# Editing a nanobody against a response regulatory domain

The target was a response regulatory domain-containing protein from Verrucomicrobiota.

Target sequence: MAEETPSRSHPLALKAVLVVDDDKQLTSALQWILRDENYLVDVAFDGEEALLKVKIHEYDAVICDVMMPRLRGDEFYVQAKKLRPSLANRFIFITGFAADSNIREFLSARRLKHLIKPFPIQELIGCVKELIETKE

Starting nanobody sequence: QVQLVESGGGLVQPGGSLRLSCAASGFTLSSYAVNWYRQVPGQGLEWVTSIRIDGSTSYADSVKGRFTVSRDNPKSTVSLQMNSLKPEDTGVYYCMAFGPSPSDGLHWGQGTQVTVSS

Folding the sequences together gives this model.
Amino acid sequence: MAEETPSRSHPLALKAVLVVDDDKQLTSALQWILRDENYLVDVAFDGEEALLKVKIHEYDAVICDVMMPRLRGDEFYVQAKKLRPSLANRFIFITGFAADSNIREFLSARRLKHLIKPFPIQELIGCVKELIETKE
Amino acid sequence: QVQLVESGGGLVQPGGSLRLSCAASGFTLSSYAVNWYRQVPGQGLEWVTSIRIDGSTSYADSVKGRFTVSRDNPKSTVSLQMNSLKPEDTGVYYCMAFGPSPSDGLHWGQGTQVTVSS
């Protein structure tokens, strides 16, 4: 009968995660770790690239740095939400420890999930699993 | 338990040099790629350099030619030689080990302060 809800498409389909960060070393590490958790993982190195990917693909979670060149993560969030309202609660932000007060206000005003760099990797994995595996 | 510890930070004049060290306990760094990051006041966390398992290296443009990363696998350490230091190099320097076990494959150190000022 009713069971734990599988992926949005097929029982064998993997959940998809988009990692948005201009840090190539961190994104490579996250991609490898999340793929080992059986996620499909795409990477974008700025918000413009990320927005193009969101237009084309559905993602079950987005891990996004706030501070990036060209299109910042906070600006990307606003535009991605307009394109795909279902993403509004599927973001996990990551940001440097010296967080700007505007960044803190952006995150708190919207009650967005976030981690401060450097962060324990198990906290990020836990956040992704909770976000993806929680029914709405 | 698994731990990374940075050392070698301090106060240095512009043009000077410092050597940072990243040491692992509870695991062997030879199986890990090691990255250096720095947190510059007002700019968040910035990638500085990487050394991979095979010894190949990469550097951020802002430090190329001035910084050299190396590893000593028998001692389970990675070092960052910083030459020709500038005031904009001031920050907290972190090492991060990224390695073979997916569940515990990414570890950060506690950070070491580098201050470049006259």
């Amino acid at each position: 009968m009713a069971e734990e809800t599988p992926s949005r498409s097929h029982p064998l389909a993997l959940k998809a995660v988009l990692v948005v960060d201009d840090d190539k070393q961190l994104t490579s590490a996250l991609q490898w770790i999340l793929r080992d958790e059986n996620y499909l993982v795409d990477v974008a190195f700025d918000g413009e690239e990320a927005l193009l990917k969101v237009k084309i693909h559905e993602y079950d979670a987005v891990i996004c740095d706030v501070m990036m060149p060209r299109l910042r993560g906070d600006e990307f969030y606003v535009q991605a939400k307009k394109l795909r309202p279902s993403l509004a609660n599927r973001f996990i932000f990551i940001t440097g420890f010296a967080a700007d007060s505007n960044i803190r206000e952006f995150l708190s005003a919207r009650r967005l999930k976030h981690l401060i760099k450097p962060f324990p990797i198990q906290e990020l994995i836990g956040c992704v699993k909770e976000l993806i595996e929680t029914k709405e | 338990q698994v731990q990374l510890v940075e050392s070698g930070g301090g106060l240095v004049q512009p043009g000077g040099s410092l050597r940072l060290s990243c040491a692992a306990s509870g695991f062997t760094l030879s199986s890990y790629a090691v990255n250096w990051y720095r947190q510059v006041p007002g700019q968040g966390l910035e990638w500085v350099t990487s050394i991979r398992i095979d010894g190949s290296t990469s550097y951020a443009d802002s430090v190329k030619g001035r910084f050299t990363v190396s590893r000593d696998n028998p001692k389970s350490t990675v070092s960052l030689q910083m030459n020709s230091l500038k005031p904009e190099d001031t920050g907290v320097y972190y090492c991060m080990a990224f390695g073979p076990s997916p569940s515990d494959g990414l570890h950060w150190g506690q950070g070491t302060q580098v201050t470049v000022s006259s």

The site combined a helical face, including Gln25, Ala29, Trp32, Ile33 and Asp36, with nearby Ile121 and loops bearing Asp23 and Lys117 to Phe119. All structures and outcomes here were computed, and no affinity was measured.

In the starting binder's CDR3 loop, Phe98 lay against target Ala29 and Trp32, Pro102 against Asp36, and Leu106 against Ile33 and Ile121. Framework residues met the target's loops and Gln25. Each trial edited the template, meaning the best binder so far.

## Trial 1: S50T, P102S, D104E, L106M

The S50T/P102S/D104E/L106M variant showed a loss of predicted affinity. Binder Ser50 had hydrogen-bonded to target Gln25, and Pro102 and Leu106 had supplied packing, whereas Asp104 had no steady partner. The variant could not be placed reliably, so its new contacts were unknown. The starting design remained the template.

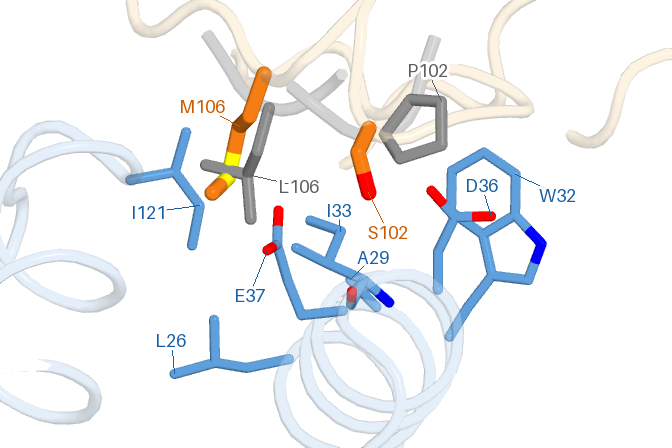
L106M and P102S are overlaid on the template's pose, with old side chains gray, new ones orange, and target residues including Ile33, Asp36 and Ile121 blue. Only one of the repeated predictions is pictured each time, with dashes for its possible hydrogen bonds; the discussion ignores those that don't recur across predictions.

## Trial 2: N35L, F98L, S101F, S103K

Computationally, the binder carrying N35L, F98L, S101F and S103K bound far more favorably than the template. In CDR1, Leu35 packed against target Gln25, which asparagine had only grazed. Binder Leu98 kept the contacts with target Ala29 and Trp32, perhaps fitting there more easily than a ring. Phe101, like serine before it, skimmed target Trp32, while Lys103 brought a positive charge just within reach of target Asp36. No edit could be credited alone, and all four were carried forward.

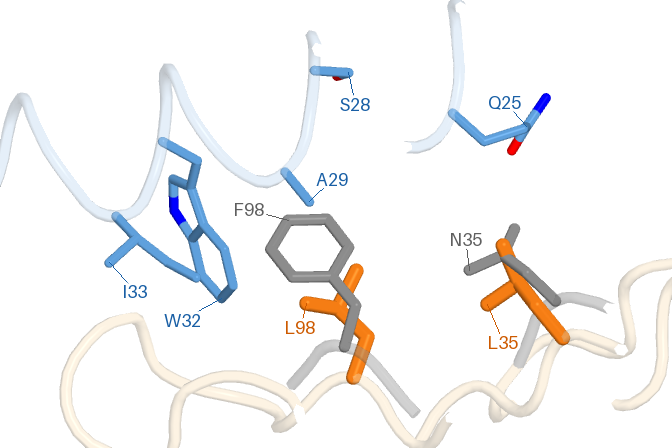
F98L and N35L are shown with target Gln25, Ala29 and Trp32.

## Trial 3: P100L, K103F, G105K, L106I

Judged against the template, the P100L/K103F/G105K/L106I variant's predicted hold was far looser. Binder Pro100, Lys103 and Gly105 had brushed target Trp32, Asp36 and Ile33, respectively. No dependable pose emerged, but losing a charge near acidic residues, or moving the side-chain branch at binder position 106, might have hurt. The template stood.

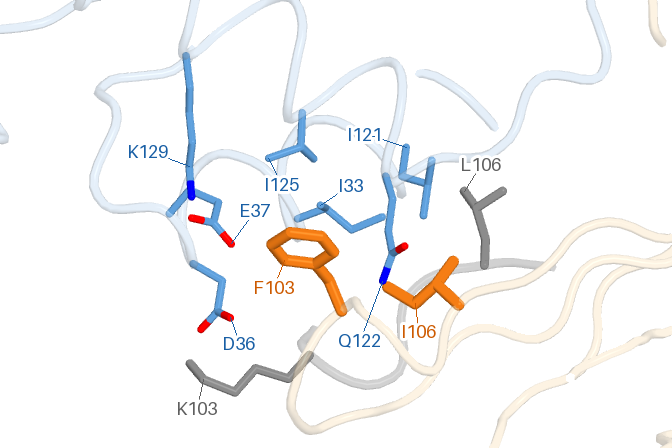
K103F and L106I appear beside target Ile33, Asp36, Glu37 and Ile121.

## Trial 4: L98N, P102S, L106G

Variant L98N/P102S/L106G suffered a large loss of predicted affinity and was dropped. The original side chains had covered target Ala29, Trp32, Ile33, Asp36 and Ile121. Polar replacements and glycine probably offered this mostly hydrophobic patch too little nonpolar surface, although the new arrangement was uncertain.

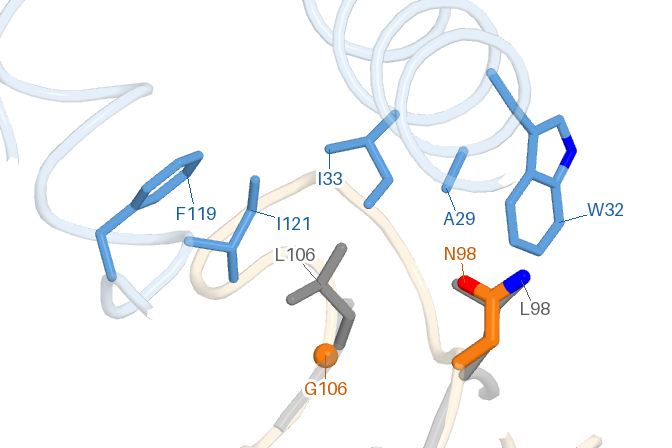
L98N and L106G are laid onto the template's pose near target Ala29, Trp32, Ile33 and Ile121.

## Trial 5: L35F, L98P, G105R

Computationally, the binder carrying L35F, L98P and G105R bound much less favorably than the template, which was kept. The replaced residues had met target Gln25, Ala29, Trp32 and, lightly, Ile33. Their successors could not be located with confidence. Adding proline and removing glycine both restrict a backbone, so CDR3 may have changed shape.

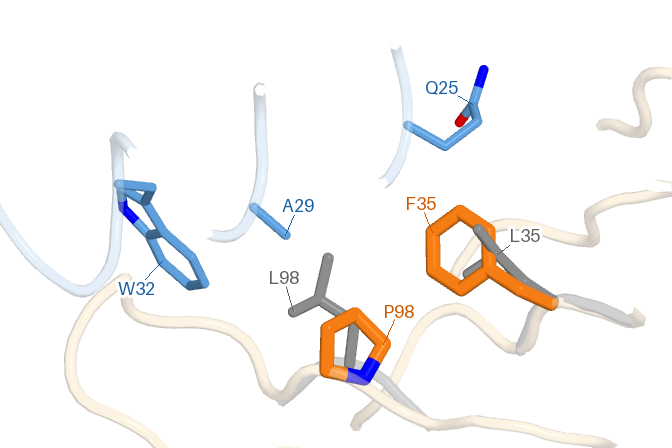
L98P and L35F are superimposed on the template's pose beside target Gln25, Ala29 and Trp32.

## Trial 6: L98F, F101P, P102I

Against the template, the L98F/F101P/P102I variant's modelled hold was much weaker, and it was discarded without a reliable pose. Phe98 had packed against target Ala29 and Trp32 in the starting binder, so that ring could be accommodated. Shifting the proline one position earlier may have disturbed the loop beside target Trp32 and Asp36.

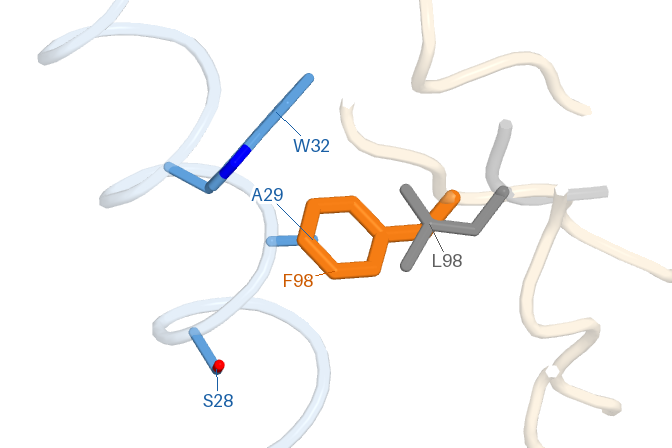
L98F is shown with target Ser28, Ala29 and Trp32.

## Trial 7: F101Y, P102H

For variant F101Y/P102H, predicted affinity fell sharply, leaving the template unchanged. Binder Phe101 had only grazed target Trp32, whereas Pro102 had rested against both Trp32 and Asp36. Tyrosine adds just a hydroxyl, making the lost proline the likelier cause, though no trustworthy structure confirmed this.

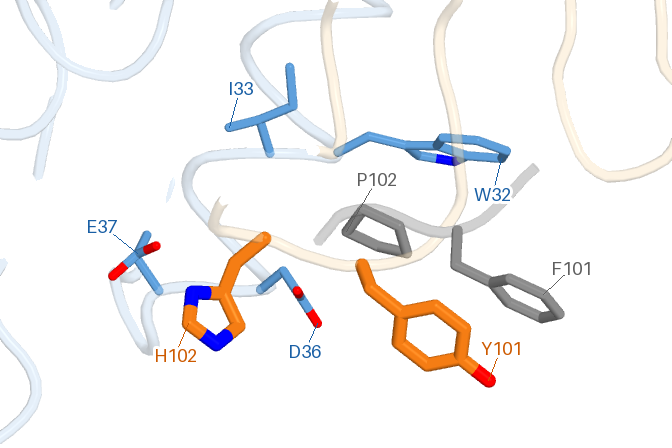
P102H and F101Y appear with target Trp32, Ile33, Asp36 and Glu37.

## Trial 8: L98Y, P102F, K103R

In the computation, the binder carrying L98Y, P102F and K103R compared very unfavorably with the template and was set aside. Its placement was unresolved. Arginine preserved the charge near target Asp36, but aromatic rings replaced compact residues that had both packed against target Trp32, possibly crowding the helix.

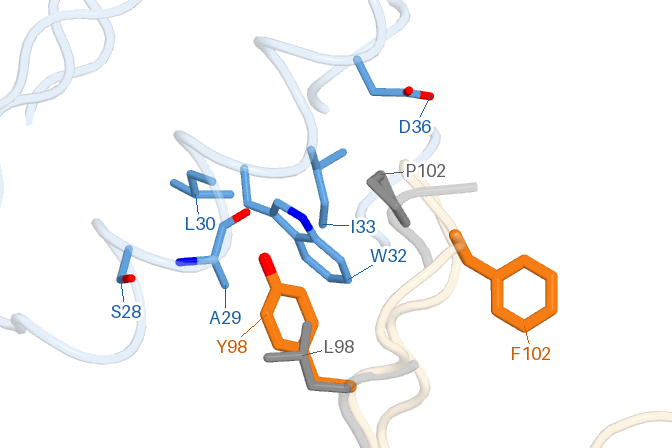
L98Y and P102F are overlaid on the template's pose near target Ala29, Trp32 and Asp36.

## Trial 9: L35F, L98E, K103N

Relative to the template, the L35F/L98E/K103N variant's predicted grip was far looser, and the edits were dropped. They added bulk where the binder had met target Gln25, put a carboxylate where leucine had covered Ala29 and Trp32, and removed the positive charge near Asp36. Burying an unpaired charge is costly and may have contributed, but the new contacts were undetermined.

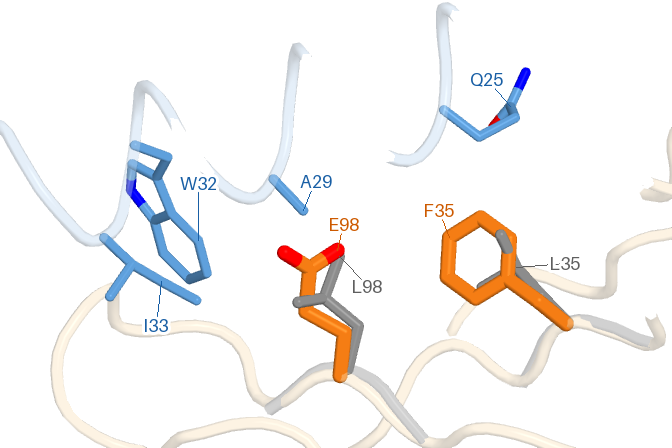
L98E and L35F are laid onto the template's pose beside target Gln25, Ala29 and Trp32.

## Trial 10: G99H, P102A

Variant G99H/P102A showed a large drop in predicted affinity and had no dependable pose, so the template stayed. Binder Gly99 had scarcely reached target Trp32, while Pro102 had packed against it and Asp36. Glycine permits unusual backbone angles and proline limits them, so either might have shaped the loop.

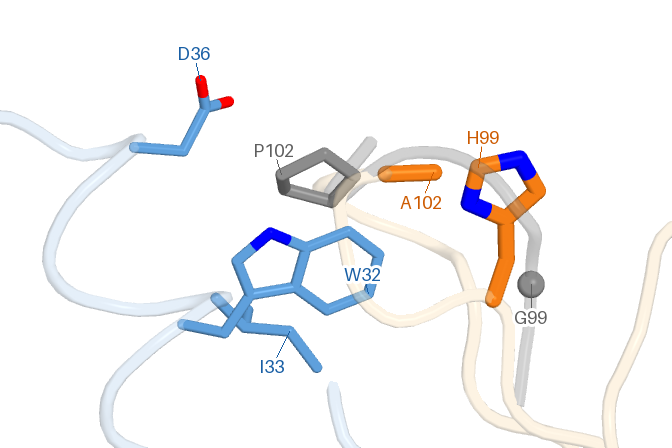
P102A and G99H are superimposed on the template's pose with target Trp32, Ile33 and Asp36.

## Trial 11: L35N, L98Y, F101S, P102S

Computationally, the binder carrying L35N, L98Y, F101S and P102S bound far less well than the template and was not kept. Its contacts could not be assigned. Asn35 and Ser101 had both belonged to the starting binder, so suspicion fell more on replacing Leu98 and Pro102, the residues packed against target Trp32.

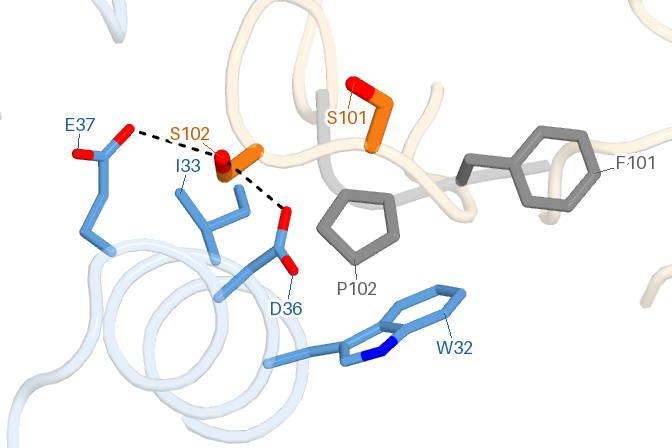
P102S and F101S are shown near target Trp32, Ile33, Asp36 and Glu37.

## Trial 12: L35N, R52N

Judged against the template, the L35N/R52N variant's predicted hold was firmer. Local contacts did not explain this: binder position 35 went from packing against target Gln25 to grazing it, and neither residue at position 52, in CDR2, had a steady partner. Elsewhere, binder Lys103 gained a salt bridge with target Glu37, suggesting an indirect benefit. This variant became the template.

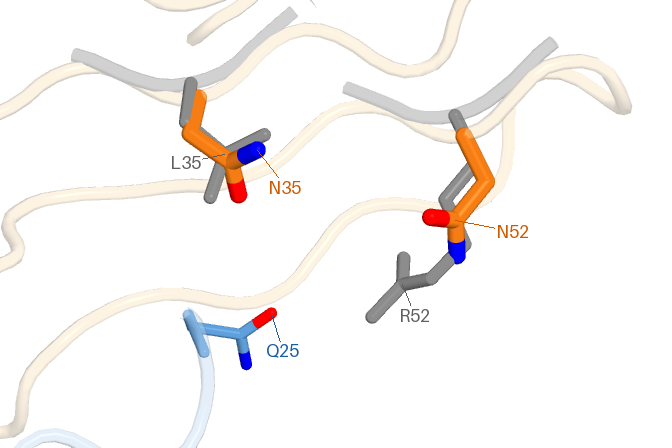
L35N and R52N appear with target Gln25.

## Trial 13: P100R, F101M

Variant P100R/F101M lost predicted affinity, and the template was retained. Both positions touched target Trp32 only lightly, before and after. However, the salt bridge between binder Lys103 and target Glu37 disappeared, so the edits may have acted by repositioning their neighbor.

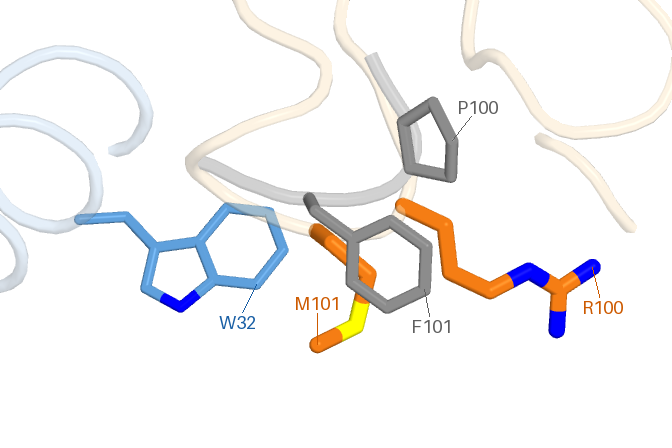
P100R and F101M are shown beside target Trp32.

## Trial 14: G99I, F101M, L106Q

As modelled, the binder carrying G99I, F101M and L106Q bound much less favorably than the template and was discarded. Binder Gly99 and Phe101 had skimmed target Trp32, while Leu106 had nestled against Ile33 and Ile121. With no reliable pose, a polar amide on that hydrophobic patch and the lost glycine both remained plausible causes.

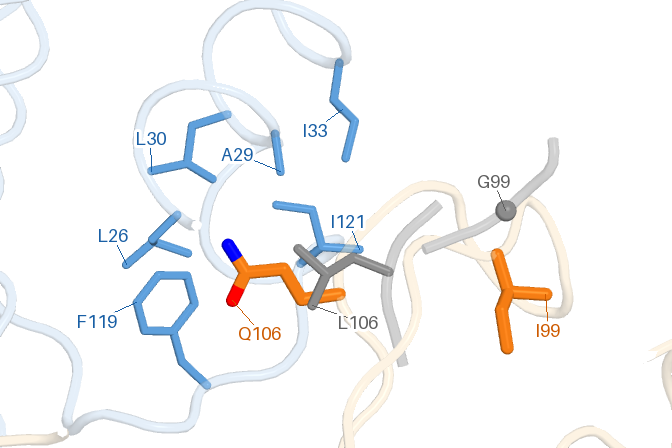
L106Q and G99I are overlaid on the template's pose near target Leu26, Leu30, Ile33 and Ile121.

## Trial 15: N35L, S58N, L106F

Compared with the template, the N35L/S58N/L106F variant's predicted hold was firmer. Binder Phe106 kept leucine's contacts with target Ile33 and Ile121 and also reached Leu26 and Leu30, apparently filling the hydrophobic patch more fully. Binder Leu35 again packed against target Gln25, while position 58, in CDR2, still lacked a steady contact. The edits were not tested separately, and all three were kept.

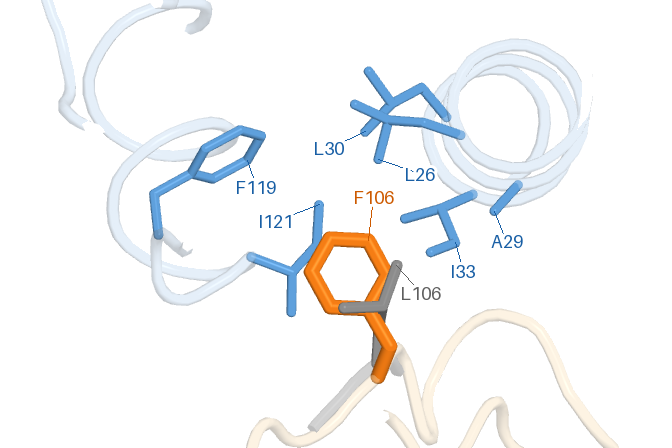
L106F is shown among target Leu26, Leu30, Ile33 and Ile121.

## What the predictions favor

The trial 15 design was the best overall, with predicted binding far better than at the start and a confidently modelled interface. It carried N35L, R52N, S58N, F98L, S101F, S103K and L106F.

Final sequence: QVQLVESGGGLVQPGGSLRLSCAASGFTLSSYAVLWYRQVPGQGLEWVTSINIDGSTNYADSVKGRFTVSRDNPKSTVSLQMNSLKPEDTGVYYCMALGPFPKDGFHWGQGTQVTVSS

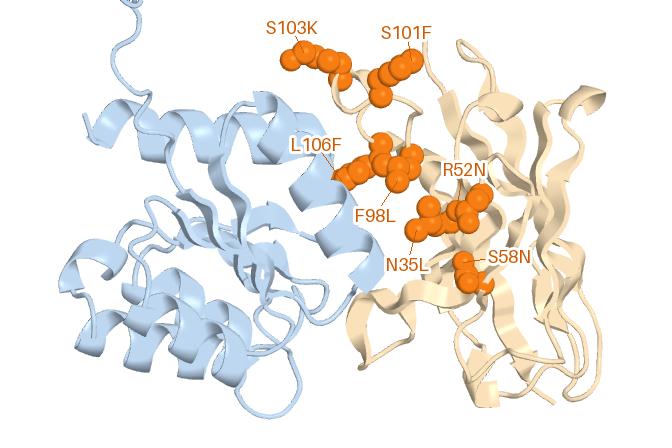
The final complex is shown with the target pale blue, the binder pale orange, and side chains that differ from the start as orange spheres.

The unedited framework carried much of the interface. Binder Tyr37 hydrogen-bonded to target Asp23, and binder Gln39 and Trp108 to the backbones of target Gly96 and Phe119, respectively. Binder Leu45, Tyr94 and Trp108 gathered around target Pro118, while Trp47 lay against target Gln25.

In CDR3, the predictions favor leucine at 98 against target Ala29 and Trp32, proline at 102 against Trp32 and Asp36, lysine at 103 forming salt bridges with Asp36 and Glu37, and phenylalanine at 106 against Leu26, Leu30, Ile33 and Ile121. Binder position 35 was less settled, since leucine and asparagine each appeared in improved variants.

The predictions argue against replacing binder Pro102, putting polar residues at 98 or 106, or enlarging Gly99 or Gly105, though each such edit came with others. Overall, they favor a loop that keeps its shape, covers the target's hydrophobic face and presents a positive charge at its acidic edge.